# Mutating a minibinder against Peptidase P60

The binder studied here covers a surface of Peptidase P60 from Marinicauda that is built largely from loops, with strands and short helical stretches alongside. Arginines and aromatic side chains are common there. The binder has 87 residues in three helices, and each trial mutates the running best and compares the variant with it. All structures and outcomes are computed, so every statement about binding rests on prediction and none on measurement.

Target sequence: MSGRVVEAARLWIGTPFCHQASARGRGCDCLGLIRGVYRDVSGKEAVLPDDPADYRPGHRYDYRQDWAQRGAEERLLTGLSRHLDTLPAGGAQAGDVLVFRMRIYGPASHCAIVSGPGAMLHAWQRRGVCETALSAGWRRRAVARFGFPSPSPAEY

Starting binder: MSDLENNPEMRRLYDEFRYDMKYEKEKIIDEVMPDGGPSDEEWDEFDRRMDEVSDELTADYQEKAAGLSAEERAELKRLFYLAADSL

Folding the sequences together gives this model.
Amino acid sequence: MSGRVVEAARLWIGTPFCHQASARGRGCDCLGLIRGVYRDVSGKEAVLPDDPADYRPGHRYDYRQDWAQRGAEERLLTGLSRHLDTLPAGGAQAGDVLVFRMRIYGPASHCAIVSGPGAMLHAWQRRGVCETALSAGWRRRAVARFGFPSPSPAEY
Amino acid sequence: MSDLENNPEMRRLYDEFRYDMKYEKEKIIDEVMPDGGPSDEEWDEFDRRMDEVSDELTADYQEKAAGLSAEERAELKRLFYLAADSL
Repeated sequence: MSGRVVEAARLWIGTPFCHQASARGRGCDCLGLIRGVYRDVSGKEAVLPDDPADYRPGHRYDYRQDWAQRGAEERLLTGLSRHLDTLPAGGAQAGDVLVFRMRIYGPASHCAIVSGPGAMLHAWQRRGVCETALSAGWRRRAVARFGFPSPSPAEY
Repeated sequence: MSDLENNPEMRRLYDEFRYDMKYEKEKIIDEVMPDGGPSDEEWDEFDRRMDEVSDELTADYQEKAAGLSAEERAELKRLFYLAADSL
């Protein structure tokens, strides 16, 4: 599975950045790359949850935490956990999805596919889909790890 | 809970700070991380620039908050730094 994921993801290199899109060669954002690769390897669509910005029961405003931060984090993590396997922290391997924050208290707002030792594929604003170093700076910002599901129980 | 819900001037200053800080973040990203693959040095520079701008905007907004009580200005200062670390 991991080799198929990386091979599929490399076909997206050069796809322009486009918010909320998932069209290889035409446009995608960071989650759109993951969704596109999921489609490519599984033939299924990764359905996103409803926009949490409209779901505010109690109409409560928490100034200690930015409520927009909660909404953005919930969409990314919930969407990924619905369709991918949650993996233990640490030990990123090719084909894994990593999720990042930009700032210490910031939302889980970016994701990438590990493409090899110290390398990752992601959609970056103004660049599109590219492969770059999975540097110490990125690793320090990783807050979640996911794997693409079966059919690969090859260790049996 | 904070005083922002009960003090429209604090809420206005907080919202303006967030807007300005978000604008500065996008500027810093464009200047420091243009190729989409920031090195460790570029990550360090991003954090340094964010902290520098956060300090500068906080000082500017503390001056704008001169009509508030000392307790209200202290709470806003705390909220400004939290916002900058959350963007």

## Trial 1: G37H and W43Q

G37H with W43Q is predicted to impair binding severely. The binder's Trp43, in helix 2, lies against the target's Met102, Gly137, Trp138 and Arg141, while Gly37, in the preceding loop, only grazes the target's Thr132. The variant cannot be placed reliably. Glutamine lacks the broad ring that covers this patch, and histidine may crowd the loop, but either could be responsible. The starting design remains the running best.

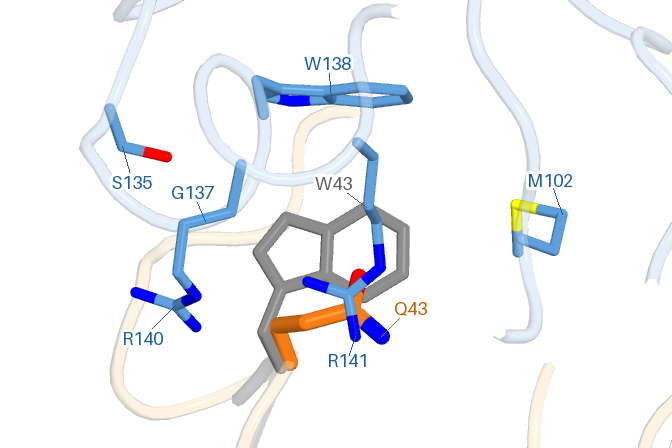
W43Q, laid onto the earlier pose, near the target's Met102, Gly137, Trp138 and Arg141, with the old side chain gray, the new one orange and target residues blue. In every panel, a dashed line is a polar contact in that particular model; only those that persist from model to model count as bonds in the text.

## Trial 2: M1P and Y19A

With M1P and Y19A, the design ranks about level with the running best. The binder's terminal Met1 brushes the target's Arg64, and proline has no lasting contact. Position 19, in helix 1, engages the target as neither tyrosine nor alanine. There seems to be little to lose at either site, and the pair is not kept.

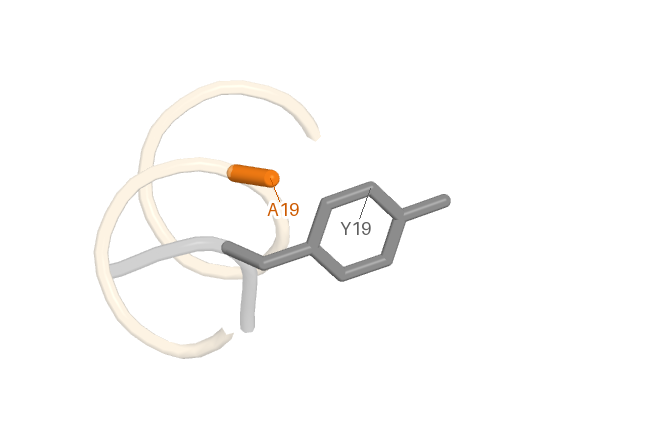
Y19A, with no target residue close enough to draw.

## Trial 3: L82M

L82M leaves predicted binding essentially unchanged. In the binder's helix 3, Leu82 just reaches the target's Tyr105, and methionine just reaches its Asp66. One hydrophobic side chain replaces another and the contact stays marginal, so leucine is retained.

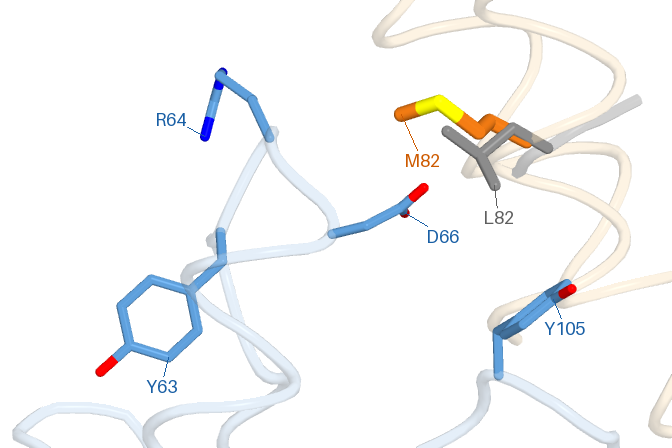
L82M beside the target's Tyr63, Arg64, Asp66 and Tyr105.

## Trial 4: L4H

The L4H variant ranks neither higher nor lower. Leu4, in the binder's N-terminal loop, rests against the target's Tyr63, whereas histidine finds no regular partner. This hydrophobic contact apparently contributes little. The mutation is set aside.

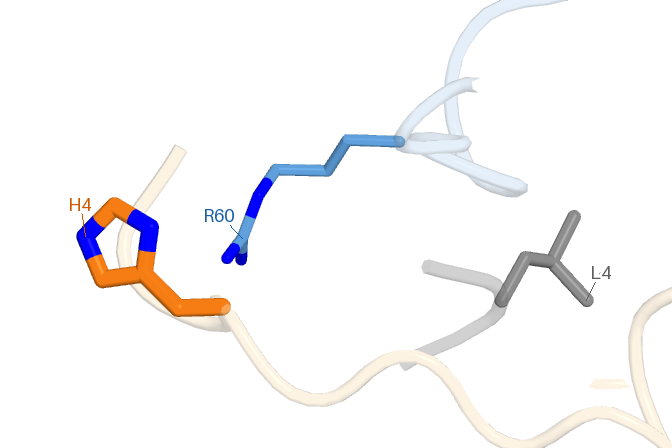
L4H near the target's Arg60, with the old binder laid onto the new pose.

## Trial 5: M33L and W43F

Together, M33L and W43F make little difference to predicted binding. At binder loop position 33, leucine keeps the backbone hydrogen bond to the target's Trp124 but loses methionine's packing against it. Phe43 still covers the target's Gly137, Trp138 and Arg141, though no longer Met102.

Elsewhere, the binder's Asp35 and Asp40 gain salt bridges to the target's Arg127 and Arg140, while hydrogen bonds to the backbone of its Ala136 and Tyr105 disappear. These changes may offset one another. A smaller aromatic ring is tolerated at position 43 in this combination, but neither mutation is carried forward.

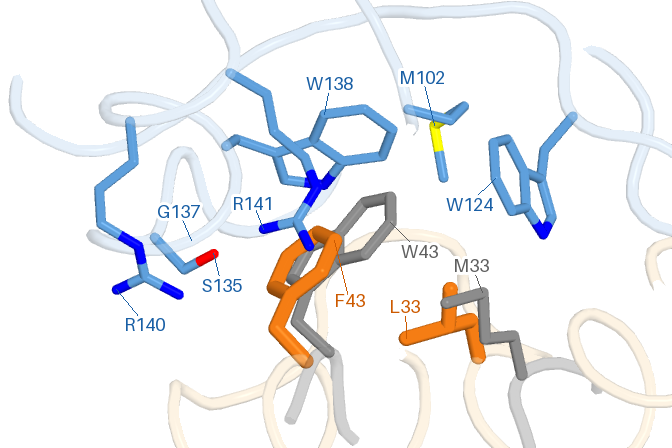
W43F and M33L among the target's Met102, Trp124, Gly137, Trp138 and Arg141.

## Trial 6: D44K

D44K ranks about the same as the running best. Reversing this charge in the binder's helix 2 removes a salt bridge to the target's Arg140, and lysine makes no replacement contact. The pose shifts, and the binder's Asp40 leaves the target's Ala136 and Gly137 and pairs with Arg140. The binder's Glu5 also pairs with the target's Arg64. A neighboring carboxylate can apparently stand in for Asp44, although with no overall gain the aspartate stays.

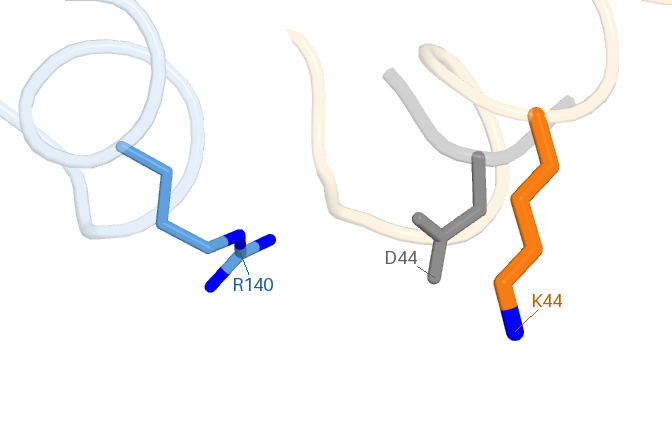
D44K next to the target's Arg140.

## Trial 7: M50Q

M50Q is predicted to impair binding. The binder's Met50, in helix 2, lies against the target's Arg103, and with glutamine no dependable pose emerges. Arginine has a hydrocarbon stem beneath its charged tip, and methionine probably makes a better neighbor for it than a polar amide of similar length. Met50 is retained.

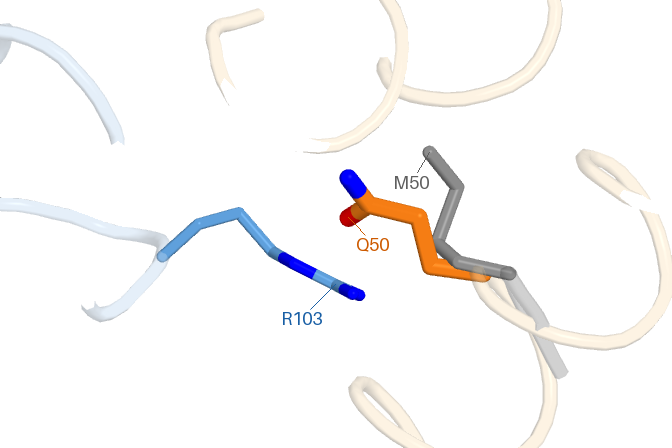
M50Q next to the target's Arg103.

## Trial 8: D30Y

D30Y is predicted to improve binding. Asp30, in the binder's helix 1, both touches the target's Arg126 and forms a salt bridge with it. Tyrosine gives up the charge pair but keeps the packing, and an aromatic face is generally a good partner for arginine's flat guanidinium group.

In the adjoining binder loop, Pro34 and Pro38 gain backbone hydrogen bonds to the target's Arg126 and Trp138, while Met33 loses its bond to Trp124. The benefit may come from the ring, the reseated loop or both. This variant becomes the running best.

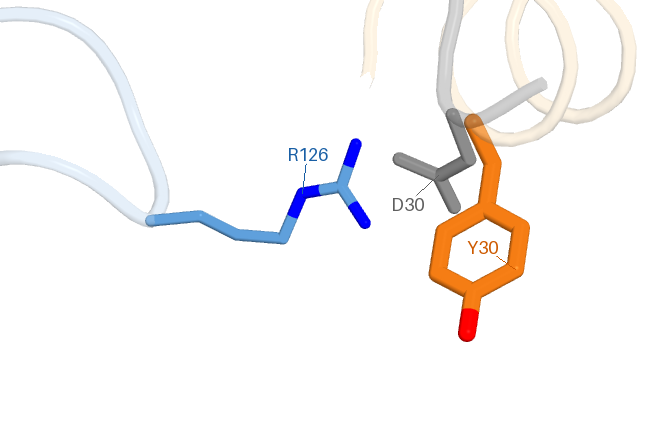
D30Y next to the target's Arg126.

## Trial 9: P38A

The design ranks higher with P38A. The binder's Pro38 sits against the target's Trp124 and Trp138, with a backbone hydrogen bond to the latter, whereas alanine only skims Thr132, Ala133 and Ser135.

Those local losses do not explain a gain, but the pose also shifts. The binder's Ile29 now meets the target's Trp124, Met33 recovers its backbone bond to that residue, and Asp35 pairs with Arg127. In exchange, contacts from the binder's Met33, Pro34 and Asp40 to the target's Met102, Arg126 and Ser135, respectively, are lost. Removing proline's constraint may let the loop settle more favorably. P38A joins D30Y in the running best.

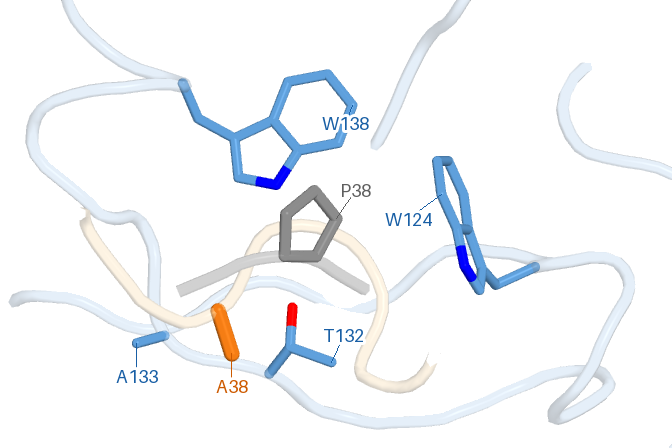
P38A among the target's Trp124, Thr132, Ala133 and Trp138.

## Trial 10: Y14W and G36M

Y14W with G36M ranks far lower. The binder's Tyr14, in helix 1, has no consistent contact, but Gly36 in the loop hydrogen-bonds through its backbone to the target's Trp138. No trustworthy pose is found for the variant. A long side chain may not fit where the backbone approaches so closely, although an effect of Trp14 cannot be excluded. Both mutations are dropped.

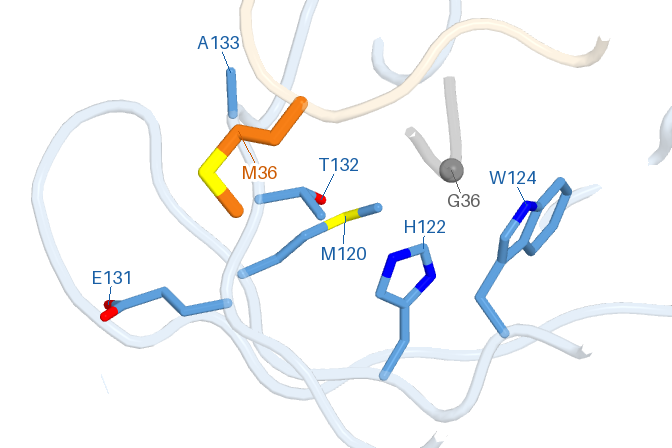
G36M, laid onto the earlier pose, near the target's Met120, His122, Trp124, Thr132 and Ala133.

## Trial 11: L4A and M10L

Predicted binding improves with L4A and M10L. Neither binder position, one in the N-terminal loop and the other in helix 1, holds a contact with the target before or after mutation. The pose shifts, however, bringing the binder's Arg11, Tyr14 and Asp15 against the target's Trp67, Ala68 and Pro57, respectively. The effect is probably indirect, through the seating of helix 1, and cannot be assigned to one mutation. Both enter the running best.

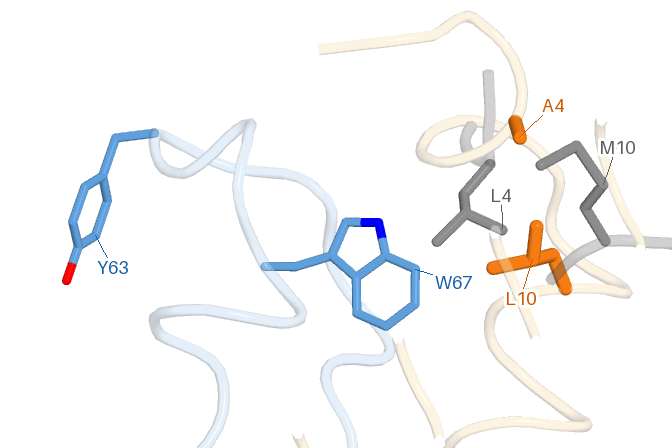
L4A and M10L with the target's Tyr63 and Trp67.

## Trial 12: W43Y and S86D

A large loss of binding is predicted for W43Y with S86D. The binder's Trp43 still covers the target's Met102, Gly137, Trp138 and Arg141, and Ser86, in helix 3, lies against Tyr105. The variant has no reliable placement. Since phenylalanine is tolerated at position 43 in trial 5, a smaller ring alone is an unlikely explanation. Tyrosine's hydroxyl may be poorly accommodated, or a charge may be unwelcome at position 86. The running best is unchanged.

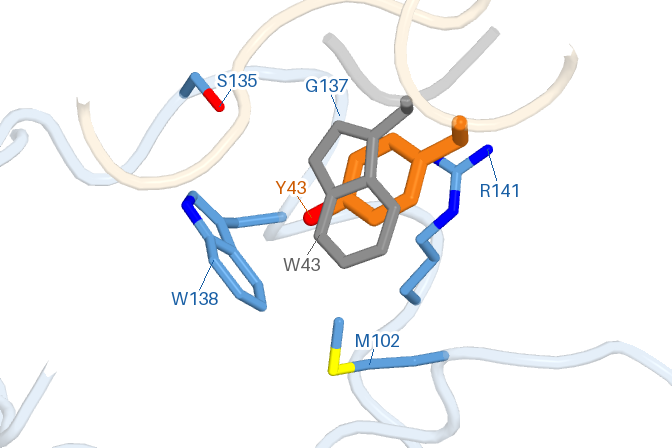
W43Y among the target's Met102, Ser135, Gly137, Trp138 and Arg141.

## Trial 13: Y23A and D85Q

The combination of Y23A and D85Q ranks higher. Position 23, in the binder's helix 1, stays clear of the target. In helix 3, Gln85 loses aspartate's salt bridge to the target's Arg103, keeps the backbone hydrogen bonds with Ile104 and Tyr105, and extends its packing from Tyr105 to Ile104 as well. The binder's Ser86 gains a hydrogen bond to the backbone of the target's Gly106, while Asp15 leaves the target's Pro57.

A longer, neutral side chain plausibly suits this hydrophobic stretch of loop, but Y23A may also contribute. Both are carried forward.

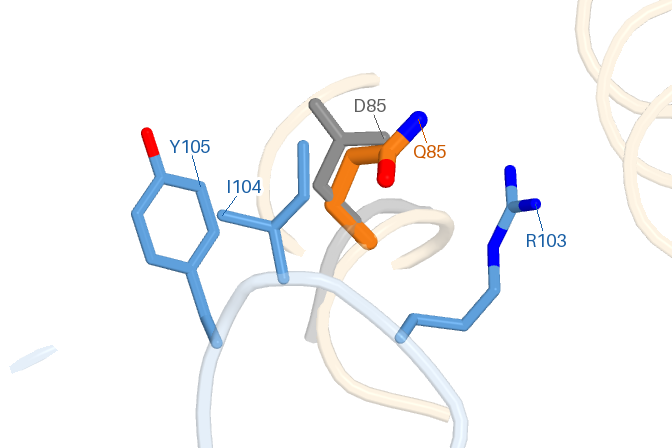
D85Q beside the target's Arg103, Ile104 and Tyr105.

## Trial 14: D47L

D47L is predicted to impair binding greatly. From helix 2, the binder's Asp47 forms salt bridges with the target's Arg103 and Arg141. Leucine merely rests against Arg141, and the binder adopts a different pose. A carboxylate shared between these arginines probably holds the helix in register, which a hydrocarbon cannot do. Asp47 stays.

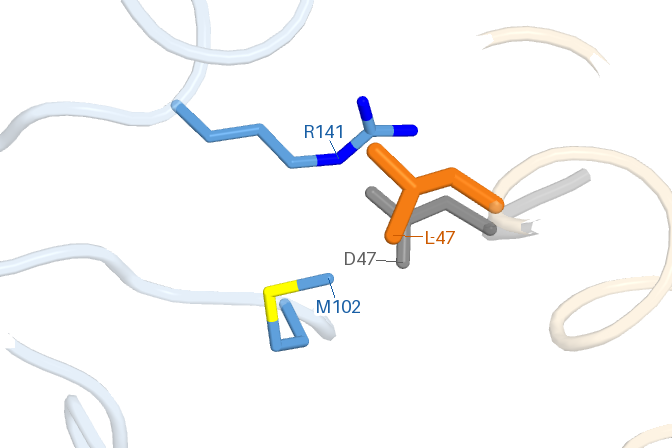
D47L near the target's Met102 and Arg141, with the old binder laid onto the new pose.

## Trial 15: R11K and G36A

With R11K and G36A, the design ranks much lower, and its position on the target is uncertain. Before mutation, Arg11 in the binder's helix 1 lies against the target's Tyr61 and Trp67, and the Gly36 backbone bonds to Trp138. Lysine keeps the charge but lacks a flat group to lay against rings. Alanine adds only a methyl group, yet even that could disturb a loop that needs glycine's small size or backbone freedom. This would agree with trial 10, although neither trial isolates position 36. The pair is discarded.

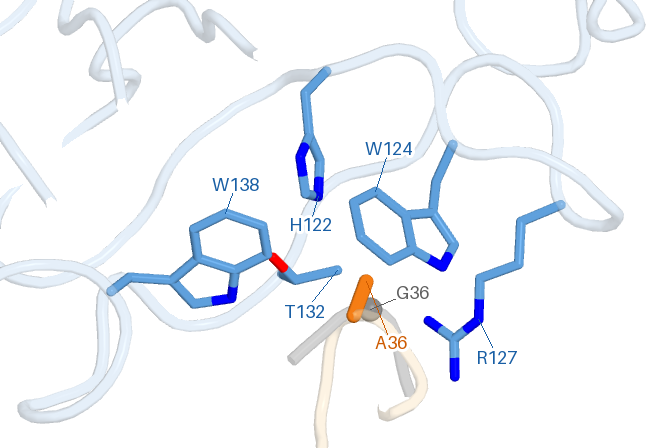
G36A among the target's His122, Trp124, Arg127, Thr132 and Trp138.

## The final design

The best design overall comes from trial 13 and carries L4A, M10L, Y23A, D30Y, P38A and D85Q. It ranks far higher than the start, and its interface is predicted with confidence.

Final binder: MSDAENNPELRRLYDEFRYDMKAEKEKIIYEVMPDGGASDEEWDEFDRRMDEVSDELTADYQEKAAGLSAEERAELKRLFYLAAQSL

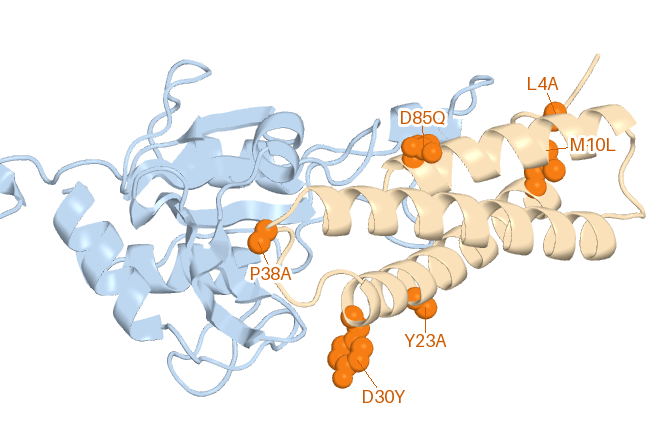
The final complex, with the target pale blue, the binder pale orange and side chains that differ from the start as orange spheres.

## What this target wants from a binder

The predictions favor a helix 2 that offers the target's Arg103 both charge and nonpolar surface. The binder's Asp47 links it to Arg141, Asp51 adds a salt bridge, and Phe46 and Met50 lie alongside. Beside them, position 43 suits tryptophan or phenylalanine against the target's Trp138 patch. A hydrophobic residue at 47 and a polar one at 50 are best avoided.

Around the target's Trp124, Arg126 and Trp138, the predictions favor tyrosine at binder position 30, alanine over proline at 38, and a loop that bonds through its backbone. Keeping Gly36 and Gly37 is prudent, though their replacements are tested only in pairs. The same caveat applies to keeping Arg11 against the target's Tyr61 and Trp67, and to neutral Gln85 and Ser86 along its Ile104 to Gly106 loop.

Salt bridges are not equally valuable in these models: those from binder positions 30, 44 and 85 can be given up when other contacts form, while the carboxylate at 47 should be preserved.